# A minibinder against phosphopantetheine adenylyltransferase

One phenylalanine stood out at this site, offering the starting minibinder both its ring for packing and its backbone for strand pairing. It belonged to the target, phosphopantetheine adenylyltransferase from Acidimicrobiia, an enzyme of coenzyme A biosynthesis. All structures and outcomes here were computed, with no experimental binding measurements behind them.

Target sequence: MVKVLYPGSFDPVHNGHMEVCATTSRLFDRVVVAVMRNPQKSNPFFTDDERFEMLTEACAHLTNVEVVQFGELVVDLADRLDVDFIVKGLRGAADFESELQMAQMNRSVSGVETLFLPSNAENAFIASKYIRDITRFGTDCSHLVPEAVALRLREKMPK

Starting binder: SLLLIIIILMASDKAIEVAKNIGENLAKNFDSDAKVDKTEFEINGKTYTYKYTGKDGKFYSQVTYDPKRDLLIIIFAPAKDPDLLQ

That residue, target Phe116, paired with Ile8 in the binder's first strand. The binder's first helix lay against target Leu27 and Phe85, while binder Arg69 and Leu71 reached target Leu100 and Phe96, respectively. Each candidate carried several binder mutations and was compared with the baseline, the best design up to that point.

## The paired strand and neighboring helix

I7V/I22M/N29E was predicted to be favorable for binding. Binder Val7 kept target Leu115 and Leu117 but let go of Leu27, which binder Met22 now packed against along with target Phe28. Binder Glu29 replaced a hydrogen bond to the backbone of target Arg26 with a salt bridge to that residue. Better packing and charge pairing may both have helped, and all three mutations entered the baseline.

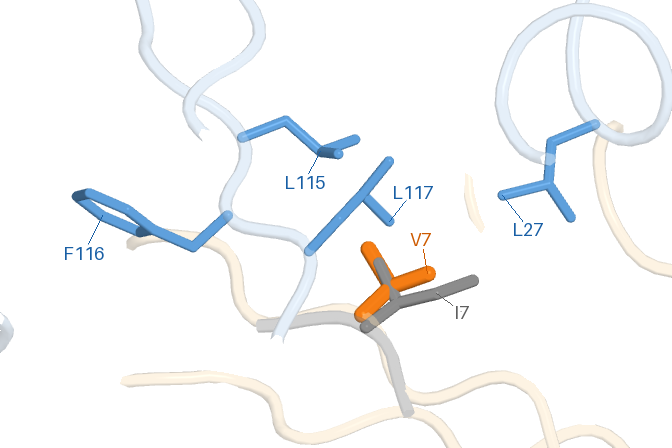
I7V near target Leu27, Leu115 and Leu117, with the old side chain gray, the new one orange and target residues blue. In every panel, a dashed line is a polar contact in that particular model; the text counts only contacts that most of the models share.

After L2N/L9I/M10Q/N21R, the binder was expected to bind more tightly. Binder Met10 had only packed against the target, whereas Gln10 hydrogen-bonded to the backbone of target Ala103 and Thr114 and extended the strand pairing to Thr114. Its amide plausibly suited those polar backbone groups. Binder Arg21 added a salt bridge to target Asp29, Ile9 kept target Phe85 and Leu115, and Asn2 made no lasting contact. The set was carried forward.

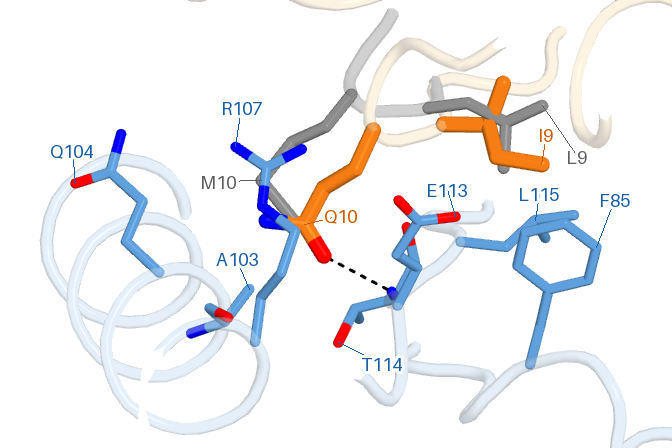
M10Q and L9I with target Phe85, Ala103, Arg107, Thr114 and Leu115.

L3F/I9K/D70F/F76W was a large predicted setback, with no reliable bound structure. Binder Lys9 put a charge where isoleucine had met hydrophobic target Phe85 and Leu115, and binder Phe70 removed the acid paired with target Arg107. Either could have been responsible, as could the added bulk at binder positions 3 and 76.

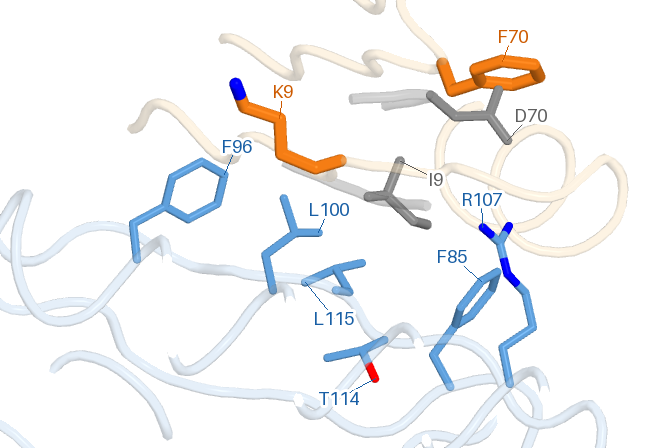
I9K and D70F laid onto the baseline pose, near target Phe85, Arg107 and Leu115.

I5D/I8V/A15M/L26E sharply lowered predicted affinity, and the binder could not be placed with confidence. Acids replaced binder Ile5 and Leu26, both of which had packed on target Leu27, probably a poor partner for a charge. Binder Val8 also shortened the side chain against target Phe116, while Met15 added bulk beside target Phe85.

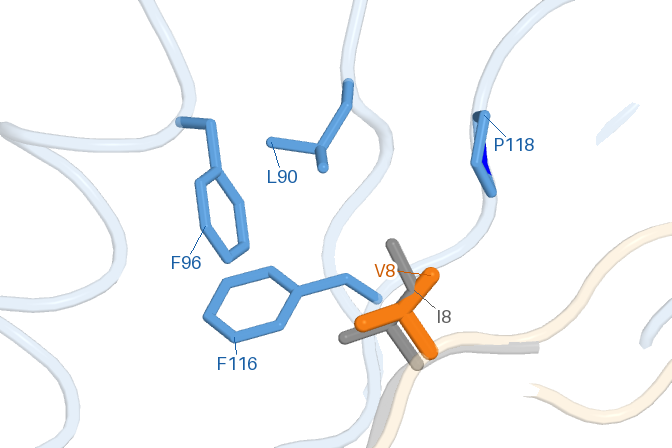
I8V beside target Leu90, Phe96, Phe116 and Pro118.

## The periphery and the Phe96 patch

With T39K/S61A/Q86N, predicted binding held about steady. None of these binder positions touched the target consistently before or after, which fitted the neutral result. The baseline was unchanged.

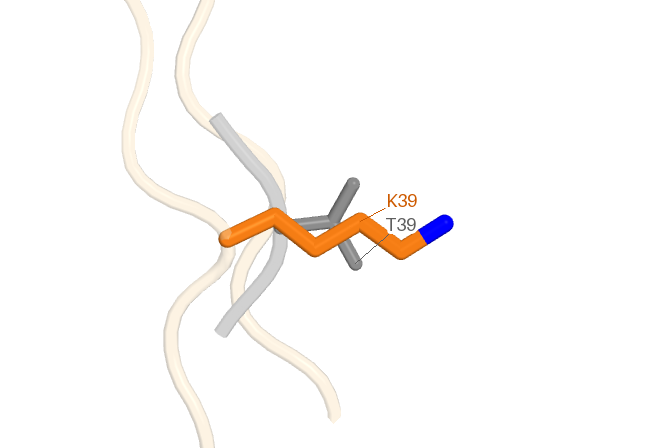
T39K, with no target residue close enough to be drawn.

Against the baseline, I6R/V18A/K46N/R69Y was predicted to be the stronger binder. Binder Tyr69 gave up arginine's salt bridge to target Glu97 but kept Phe96 and Leu100, a hydrophobic patch that may suit a ring. Binder Arg6 still met target Pro118, the smaller Ala18 kept target Phe85 but lost Val2, and Asn46 stayed clear of the interface. Binder Met22 also gained target Leu115. All four mutations were kept, though none was tested alone.

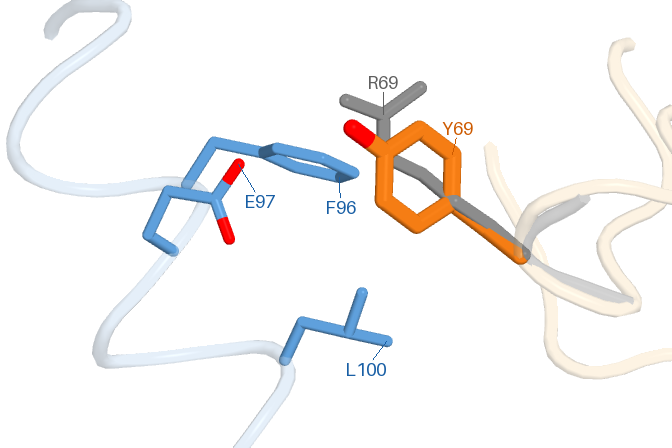
R69Y with target Phe96, Glu97 and Leu100.

## Around target Phe85 and Leu27

The predicted effect of V7I/K14Y/A15L/N25K was strongly unfavorable, and no convincing complex emerged. Binder Lys14 had formed a salt bridge with target Asp84, and binder Asn25 had hydrogen-bonded to the backbone of target Leu27. Replacing them, or crowding target Phe85 with binder Leu15, seemed likelier causes than restoring Ile7, which the starting complex had accommodated.

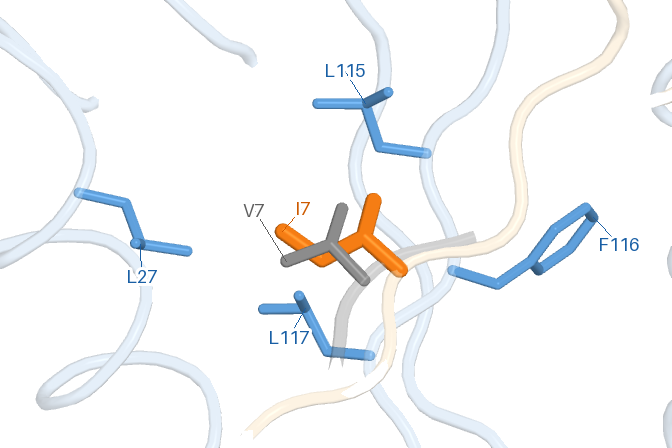
V7I among target Leu27, Leu115, Phe116 and Leu117.

After I5V/Q10Y/A15L/R21S, the binder was expected to bind far more loosely, and its placement was uncertain. Binder Tyr10 lacked the amide that had reached the target backbone, Ser21 could not form a salt bridge with target Asp29, and Val5 offered less surface to target Thr23 and Leu27. Leucine at binder position 15 was again a suspect, but remained unproven.

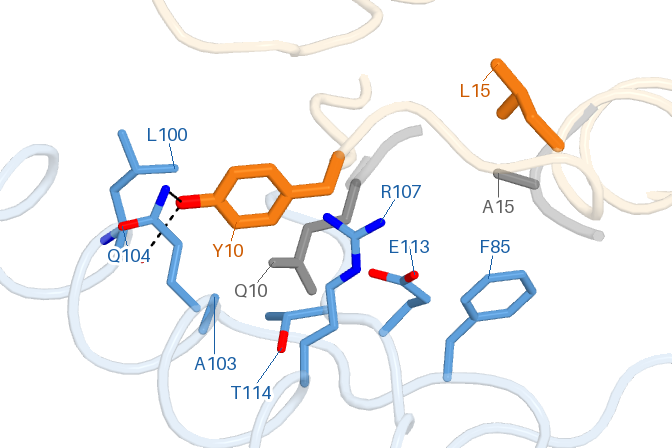
Q10Y and A15L with target Phe85, Ala103, Arg107 and Thr114.

I5F/R6Q/A15E/D70E was a major setback for modelled binding and yielded no trustworthy pose. Binder Phe5 may have been too bulky against target Thr23 and Leu27, and Glu15 brought a charge beside target Phe85. Binder Gln6 altered the residue on target Pro118, while Glu70 lengthened the acid facing target Arg107. Their contributions could not be separated.

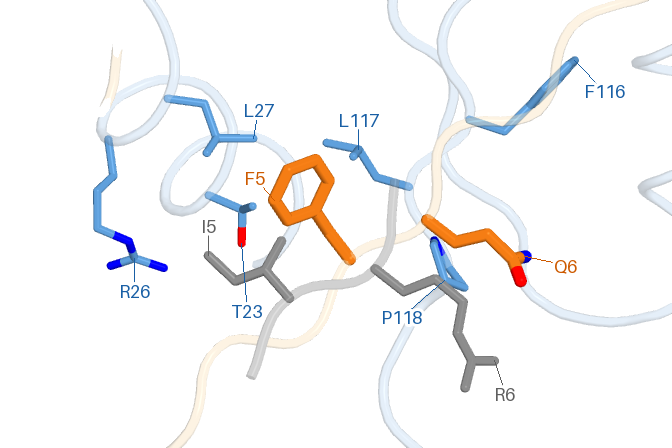
I5F and R6Q near target Thr23, Leu27, Phe116 and Pro118.

K14E/L26Y/E29Q/F76V greatly reduced predicted affinity. The charge reversal at binder position 14 lost the salt bridge and hydrogen bond to target Asp84, and neutral binder Gln29 only packed on target Arg26. Binder Val76 no longer reached target Leu27, although Tyr26 retained leucine's contacts. Binder Gln10 also lost its hydrogen bond to target Ala103 and its backbone pairing with Thr114, suggesting that the disturbance spread to the strand.

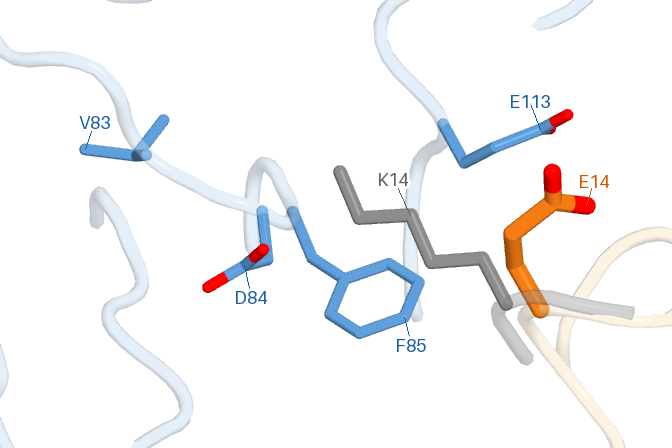
K14E beside target Asp84, Phe85 and Glu113.

With Y48R/F76I/K80E, the model pointed to tighter binding. Binder Ile76 packed on target Leu27 as phenylalanine had, and positions 48 and 80 made no stable target contact. Binder Lys14 lost its salt bridge to target Asp84, but in this design formed one with Glu113. The contacts did not clearly explain the gain. This candidate became the baseline.

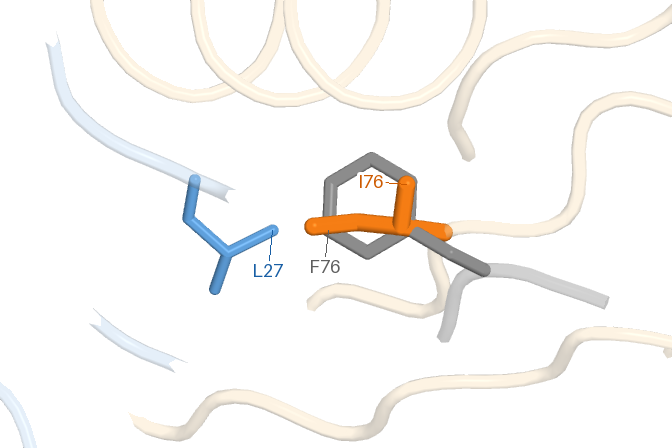
F76I against target Leu27.

## The binder's body and the interface strand

Against that baseline, I16L/Y50F/P82A was predicted to be the weaker binder. None of these positions held a target contact, yet binder Ile5 lost target Thr23 and binder Ile76 lost target Leu27, while other contacts appeared. A shift within the binder's fold was possible, but the cause was unclear and the mutations were dropped.

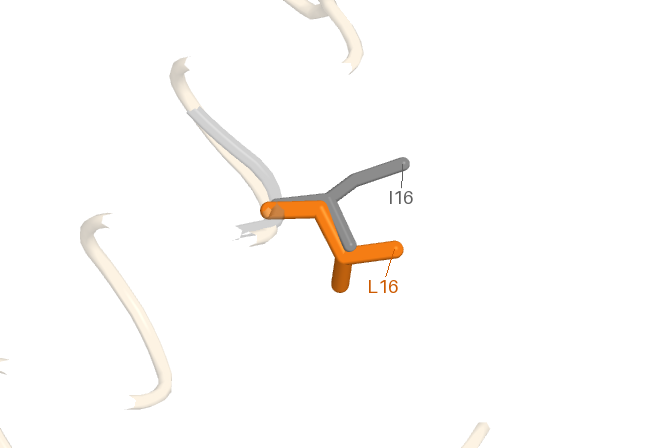
I16L, with no target residue near enough to be shown.

R6S/Q10L/E29V was computed to be highly unfavorable for binding. Binder Leu10 packed on target Leu100, Ala103, Gln104 and Arg107, as the original methionine had, but lost glutamine's hydrogen bonds and the pairing with target Thr114. Binder Val29 lost target Arg26, and the salt bridge from binder Asp70 to target Arg107 disappeared, while binder Ser6 packed on target Pro118. Hydrophobic contact apparently did not compensate for the missing polar bonds.

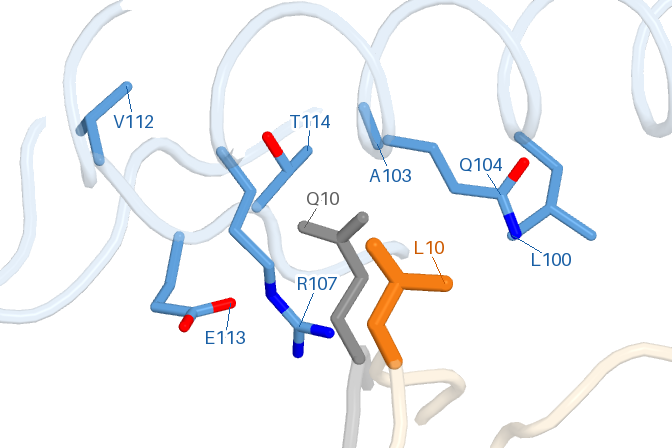
Q10L with target Leu100, Ala103, Gln104, Arg107 and Thr114.

After I8L/M22R/E29D, much looser binding was predicted, with no dependable pose. Binder Arg22 put a charge where methionine had packed against target Leu27, Phe28 and Leu115, a plausible cause. Binder Leu8 also gave up the β-branching that favors strands, right beside target Phe116, and binder Asp29 shortened the reach toward target Arg26.

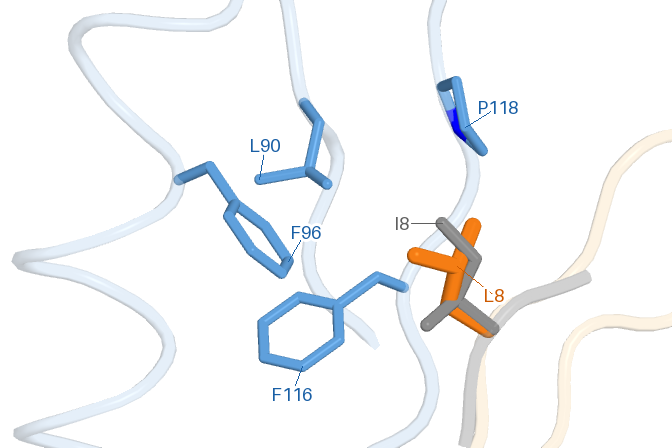
I8L near target Leu90, Phe96, Phe116 and Pro118.

L3P/I9S/N25D/I76H was a severe setback for predicted binding, leaving the complex poorly defined. Binder Ser9 and His76 made hydrophobic contacts polar, at target Phe85 and Leu115 and at Leu27, respectively. Binder Asp25 lacked the side-chain donor that asparagine could offer the backbone of target Leu27. Binder position 3 had only grazed target Arg26.

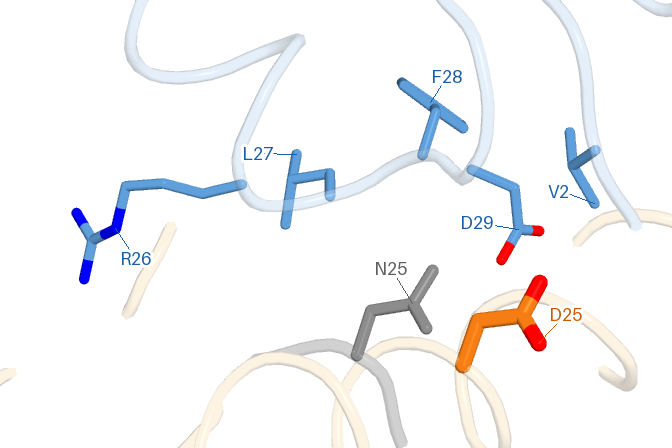
N25D laid onto the baseline pose, near target Arg26, Leu27 and Asp29.

## What the site favors

The best design overall was the baseline set by Y48R/F76I/K80E. It had a confidently modelled interface and was predicted to bind far better than the start.

Final binder: SNLLIRVIIQASDKAIEAAKRMGENLAKEFDSDAKVDKTEFEINGNTRTYKYTGKDGKFYSQVTYDPKYDLLIIIIAPAEDPDLLQ

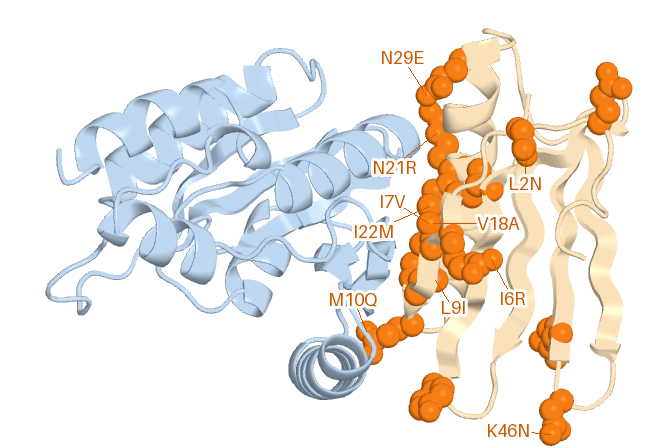
The final complex, with the target pale blue, the binder pale orange and side chains that differ from the start as orange spheres.

Because mutations came in groups, the preferences at single positions remained inferences. The predictions favored a binder strand paired with target Phe116 and Thr114, carrying β-branched hydrophobic residues at positions 5, 7, 8 and 9 and a hydrogen-bonding glutamine at 10. They favored covering target Leu27 with binder Ile5, Met22 and Ile76, meeting target Phe85 with small residues at 15 and 18, and placing binder Tyr69 and Leu71 on the Phe96 patch.

Around that core, the favored polar partners were binder Lys14 near target Asp84 and Glu113, binder Arg21 for target Asp29, binder Asn25 for the target Leu27 backbone, binder Glu29 for target Arg26, and binder Asp70 for target Arg107. The predictions argued against charged or polar residues at binder positions 5, 9 and 22, larger side chains at 15, and giving up Gln10 or Glu29 for hydrophobic packing.